Mutating a nanobody against a Pelagibacterium DUF4180 protein

The target is a DUF4180 domain-containing protein from Pelagibacterium: MRHVSIGGQVIVVVDDNGLQLNDEQGALDLLGEIYGSEAEWVAIPVSRLAPDFFELRNRKAGGFFQKLTNYRMKALIVGDISEHLANSKALQDFVRECNRGGSFRFLNCLSELAGSATSP

The starting binder is a nanobody of 113 residues: QVQLQESGGGLVQPGGSLRLSCAASGTTEVLGLLGWYRQAPGKERELVASILSGGLADYAESVEGRFTISRDNVKNTLYLQMNSLKPEDTAMYYCRDFKRKSWGQGTQVTVSS

The site is mostly helical. It includes the target's nonpolar L28, L31 and G32, acidic E24, D29 and E33, basic R48 and K67, polar Q25 and N70, and aromatic Y71, with L19, L21 and Y35 in loops. Every structure and outcome here is a computed prediction, not an experimental result.

Numbering is sequential along each chain, and residues belong to the binder unless marked as the target's. Each trial mutates the incumbent, the best design so far.

1. L33Y and S50Y change residues that meet target Y71: L33 packs against it and target L28, L31 and G32, while S50 hydrogen-bonds to it. G54M changes a residue with no steady contact. Does this variant enhance binding? No, predicted binding is greatly diminished, and the starting design stays. No reliable pose emerges, perhaps because the tyrosines crowd the interface.

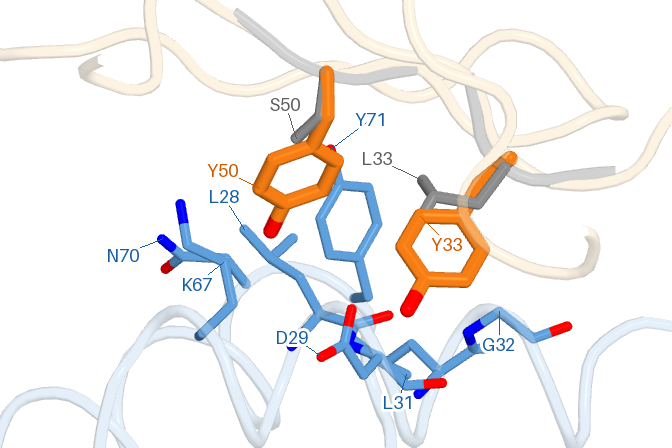
L33Y and S50Y laid onto the earlier pose near target L28, L31 and Y71, with old side chains gray, new ones orange and target residues blue. Only one of the repeated predictions is pictured each time, with dashes for its possible hydrogen bonds; the text counts only contacts that most of the models share.

2. L33K and S50G alter the same contacts around target Y71, and F98W enlarges a ring resting on target L28. Would this variant bind less well than the incumbent? Yes, far less well in the prediction, with no dependable placement. Burying a lysine's charge among leucines could be costly, though the mutations cannot be judged separately.

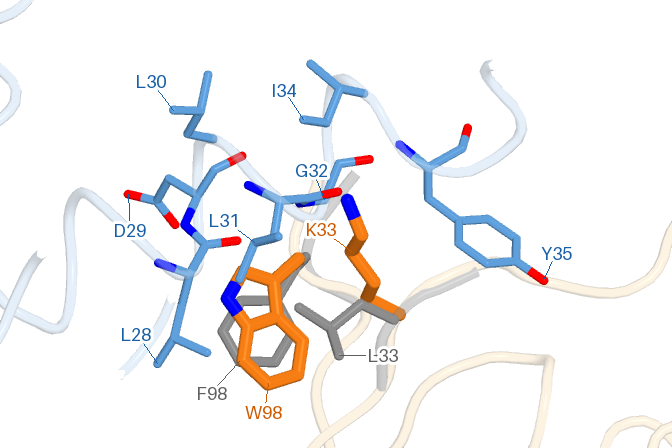
L33K and F98W laid onto the earlier pose near target L28, L31 and G32.

3. K101G removes a CDR3 lysine that forms a salt bridge with target E33. Is it true that this impairs recognition? True, predicted recognition is impaired. Glycine makes no steady contact, L33 loses target L31, and L52 loses target Y35. The salt bridge probably helps seat the wider interface.

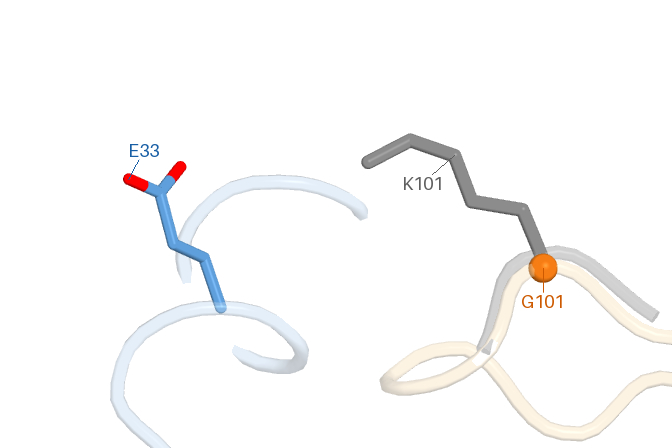
K101G beside target E33.

4. L31N changes a CDR1 residue grazing target Y35, G54N one without steady contact, and K99R one lying against target G32. What do they do to the interaction? They are predicted to loosen it severely. The variant has no clear pose, so contacts cannot explain the loss.

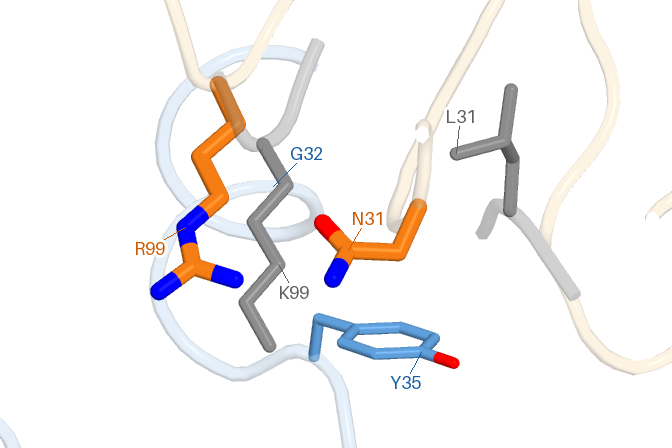
K99R and L31N with target G32 and Y35.

5. S53W replaces a serine hydrogen-bonded to target Y35, A57Y an alanine brushing target Y71, and K99Y the lysine on target G32. Could they weaken the interaction? Yes, the prediction is much weaker, and the binder cannot be placed with confidence. These large rings may need more room than the surface offers.

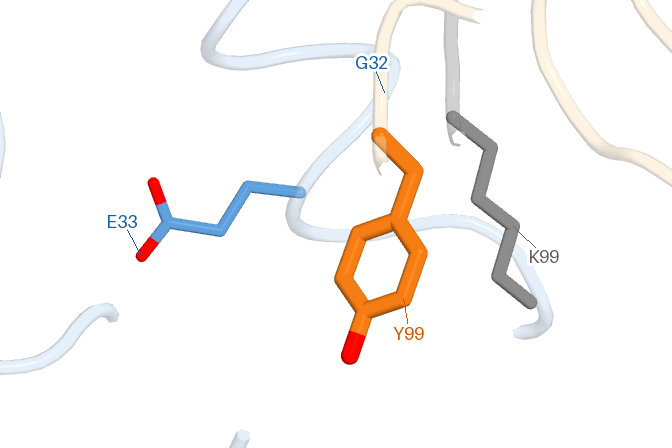
K99Y with target G32 and E33.

6. L52D puts an acid in place of a CDR2 leucine packed against target Y35 and Y71. Is binding enhanced? Yes, predicted binding is enhanced, and L52D is carried forward. D52 still touches both tyrosines. Backbone hydrogen bonds appear from I51 and L56 to target Y71 and from S53 to target Y35, while D58 loses its own to target Y71 and L56 leaves target R72. Since the gains lie with its neighbors, aspartate may help by settling the loop's shape.

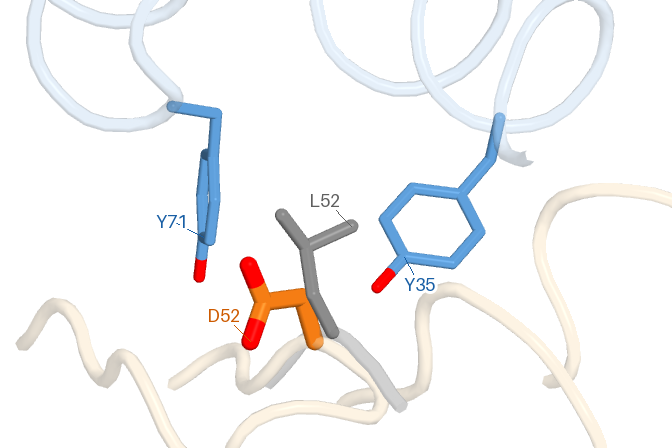
L52D with target Y35 and Y71.

7. D52R and L56N change residues lying against target Y71, and K101R changes the salt-bridge partner of target E33. Would this variant bind less well than the incumbent? Yes, it is expected to bind far less well, and no trustworthy pose results. A long cation at 52 and a polar group at 56 may disturb the fit of CDR2.

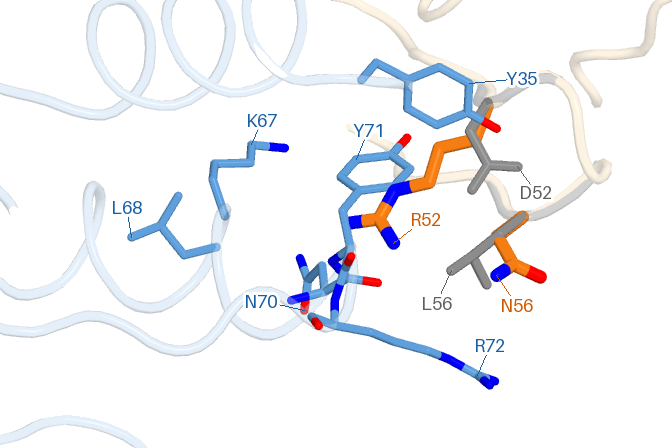
D52R and L56N laid onto the earlier pose near target Y35, Y71 and R72.

8. L56A trims a contact with target Y71. D58N neutralizes an acid bonded to target K67 and N70, and R96N removes an arginine paired with target D29. Is it true that recognition suffers? True, modelled recognition is badly impaired. No new contacts can be assigned, but giving up charge pairs in both CDR2 and CDR3 is a plausible cause.

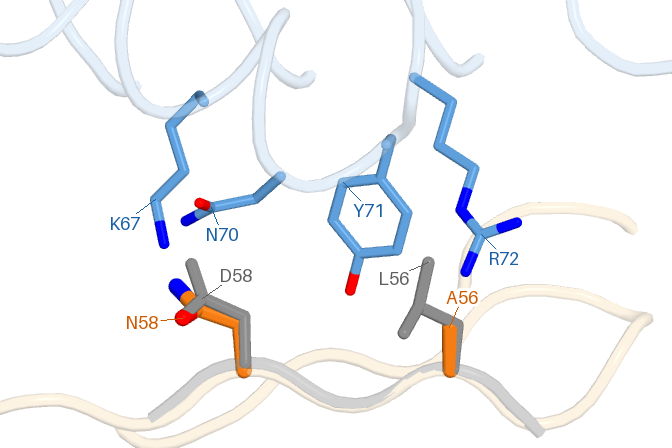
D58N and L56A laid onto the earlier pose near target K67, N70 and Y71.

9. G54D changes a glycine now grazing target Y35, F98Y the ring on target L28, and K101R the lysine paired with target E33. What happens to the interaction? It is predicted to tighten, and all three mutations join the incumbent. R101 forms salt bridges with target D29 and E33 and touches target L19, despite the nearby positive charge of target R48. Y98 stays on target L28, and D54 has no steady contact. At target Y35, K99 gains a hydrogen bond to the backbone, while D52 loses its packing and S53 its hydrogen bonds. Arginine's broader reach may explain the gain, but it is not tested alone.

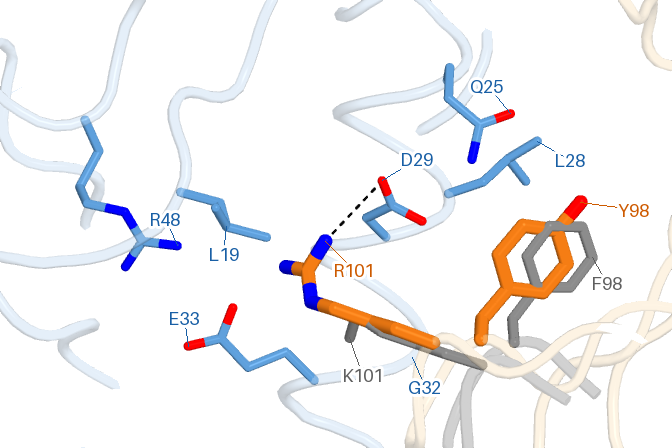
K101R and F98Y with target L19, L28, D29, E33 and R48.

10. A57L enlarges a residue at the edge of target Y71, R96S removes a salt bridge to target D29, and Y98R replaces the ring on target L28. Could this weaken the interaction? Yes, a large weakening is predicted, with no settled pose. A charge at 98 may suit the target leucine poorly and fail to replace the one lost at 96.

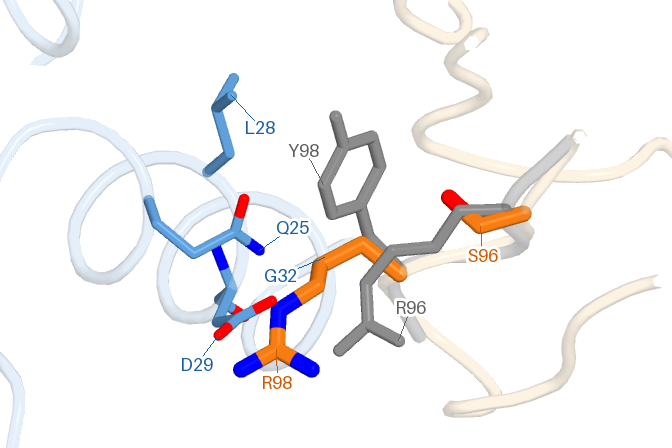
Y98R and R96S laid onto the earlier pose near target Q25, L28 and D29.

11. G32M changes a CDR1 glycine skimming target Y35, L56V shortens a residue on target Y71, and R96H replaces a partner of target D29. Is binding enhanced? No, computed binding is diminished. M32 and D52 gain contact with target Y35 as S53 and K99 lose it. V56 touches target Y71 without the backbone hydrogen bond, and H96 has no steady contact. The lost bonds probably outweigh the additions.

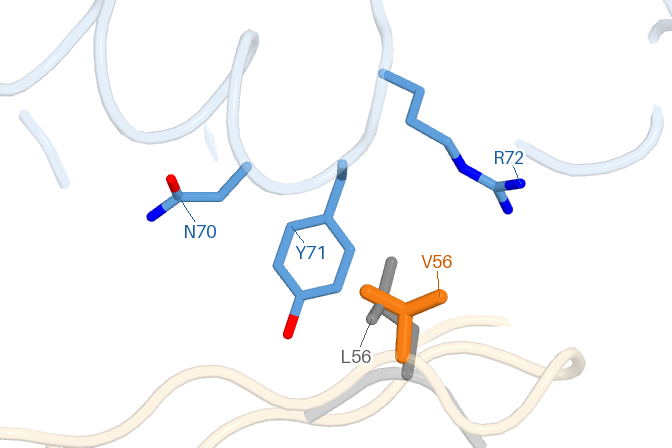
L56V with target N70, Y71 and R72.

12. L33Y and Y98I change residues covering target L28, while D58Y replaces the acid that meets target K67, N70 and Y71. Would this variant bind less well than the incumbent? Yes, predicted binding is far poorer, and its placement is uncertain. Crowding at 33 and the missing salt bridge at 58 could both contribute.

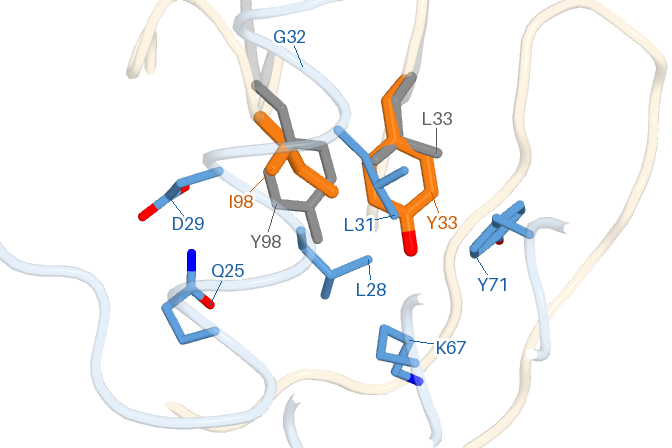
L33Y and Y98I laid onto the earlier pose near target L28, L31 and Y71.

13. S53T alters a contact with target Y35, Y98L one with target L28, and R101W those with target L19, D29 and E33. Is it true that recognition is impaired? True, and the predicted loss is large. T53 hydrogen-bonds to target Y35, L33 and D52 gain packing, and L98 keeps target L28. However, W101 merely rests on target D29, and K99 loses its contacts. The additions apparently cannot replace a cation beside the target's acids.

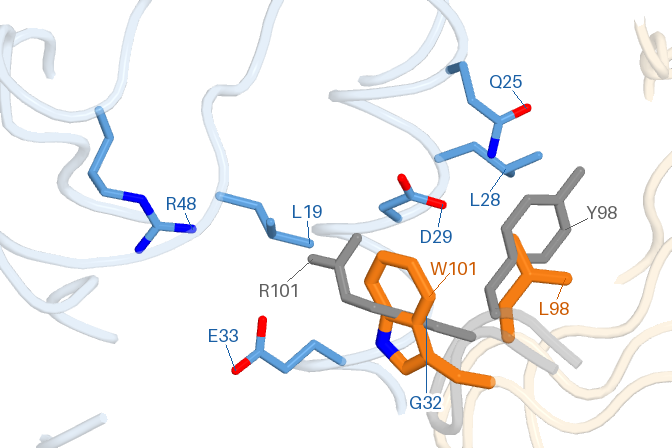
R101W and Y98L with target L19, L28, D29 and E33.

14. D52V and L56V change residues on target Y71, and K99I replaces a lysine touching target G32 and the backbone of target Y35. What does this do to the interaction? It loosens sharply in the prediction, leaving no credible pose. All three new side chains branch next to the backbone, which may strain the loops.

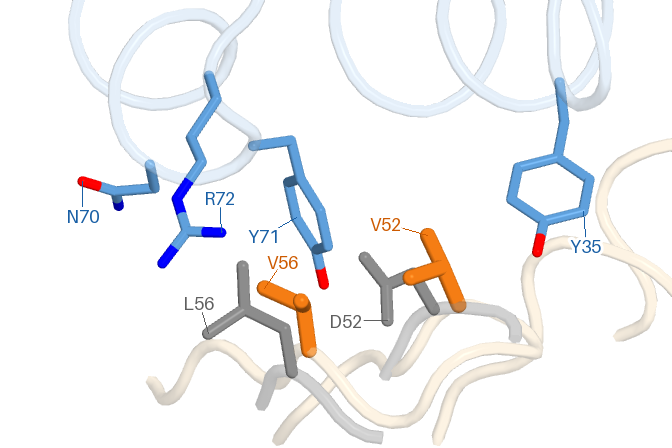
L56V and D52V with target Y35, N70, Y71 and R72.

15. V30R changes a residue on the fringe of target Y35, D52I one on target Y71, and R101G the arginine bridging target D29 and E33. Could they weaken the interaction? Yes, it is expected to weaken greatly. I52 packs against target Y35 and Y71, but R30 and G101 make no steady contact, and Y37, S53 and L56 each lose some. As in trial 3, removing the charge at 101 probably matters.

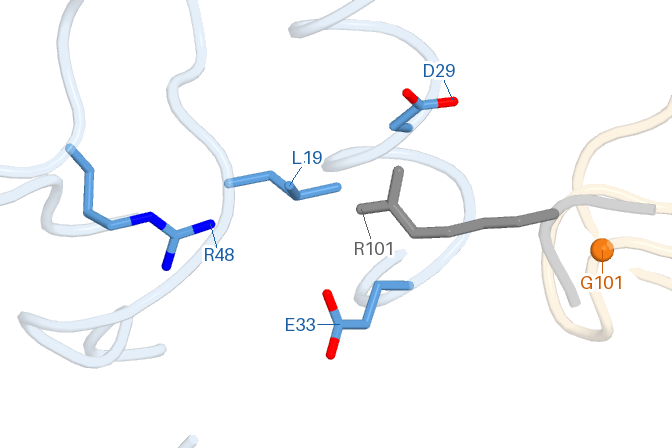
R101G with target L19, D29, E33 and R48.

16. L33I reshapes the side chain on target L28, L31 and Y71, L34M changes one without steady contact, and Y98H shrinks the ring on target L28. Is binding enhanced? Yes, modelled binding is enhanced, and all three mutations are kept. I33 retains its partners, M34 has none, and H98 keeps target L28 while adding a hydrogen bond to target D29. L47, S50 and R96 gain packing on target E24, L28 and Q25, respectively, although Y37 and K99 lose hydrogen bonds. A small polar ring may suit this border between leucine and acid, but the credit belongs to the set.

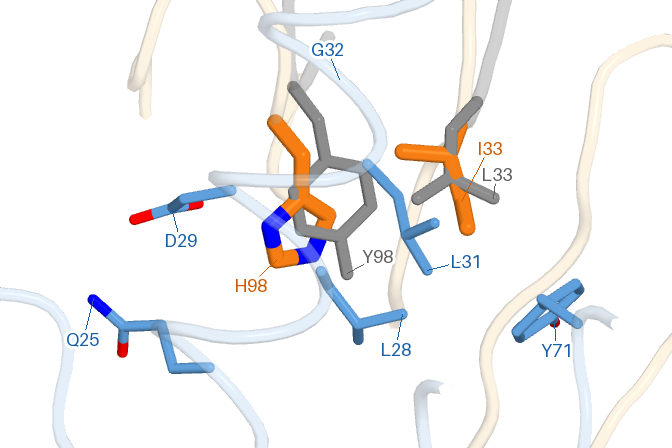
L33I and Y98H with target L28, D29, L31 and Y71.

17. I33W enlarges the residue on target L28, L31 and Y71, while R96H and H98F replace side chains bonded to target D29. Is it true that this impairs recognition? True, predicted recognition falls steeply, and no convincing pose is found. Phenylalanine served at 98 in earlier incumbents, so bulk at 33 and the lost salt bridge are likelier causes.

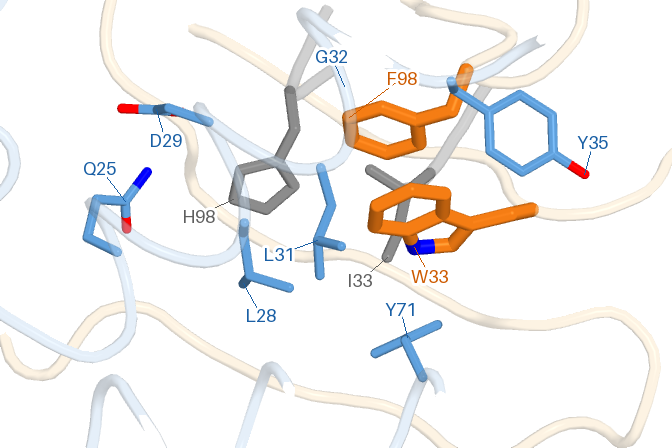
I33W and H98F with target L28, D29, L31 and Y71.

18. H98W replaces the histidine that lies on target L28 and hydrogen-bonds to target D29. What does it do to the interaction? It is predicted to loosen it greatly, and the incumbent stays. With no reliable pose, the reason is an inference: single rings can fit here, but tryptophan's double ring is probably too large.

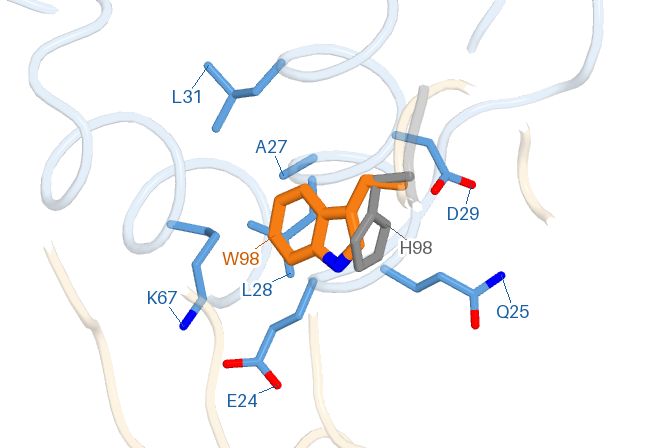
H98W laid onto the earlier pose near target Q25, L28 and D29.

The best design comes from trial 16 and carries L33I, L34M, L52D, G54D, F98H and K101R. It is predicted to bind far better than the start, and its interface is modelled with confidence.

Its sequence is: QVQLQESGGGLVQPGGSLRLSCAASGTTEVLGIMGWYRQAPGKERELVASIDSDGLADYAESVEGRFTISRDNVKNTLYLQMNSLKPEDTAMYYCRDHKRRSWGQGTQVTVSS

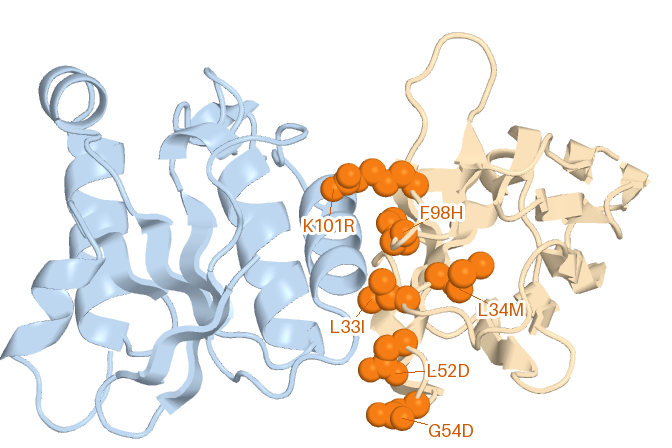
The whole final complex, with the target pale blue, the binder pale orange and side chains that differ from the start as orange spheres.

Against this target, the predictions favor modestly sized side chains over the nonpolar patch. Isoleucine or leucine at 33 covers target L28, L31 and Y71. A single ring at 98 covers target L28, and histidine there also bonds to target D29. Framework residues Y37, L47 and W103 extend the packing along target E24, Q25 and L28.

Around that patch, they favor complementary charges: arginine at 96 for target D29, arginine or lysine at 101 for target E33, and aspartate at 58 for target K67. Of these positions, only 101 is tested alone. In CDR2, they favor aspartate over leucine at 52, with S50, I51 and L56 hydrogen-bonding to target Y71.

The clearest things to avoid are tryptophan at 98 and glycine at 101. Combined mutations also argue, less directly, against aromatic or charged residues at 33, replacing L56, and removing the charges at 58 and 96. Extra contact with target Y35 does not rescue predicted binding in variants that give up a salt bridge.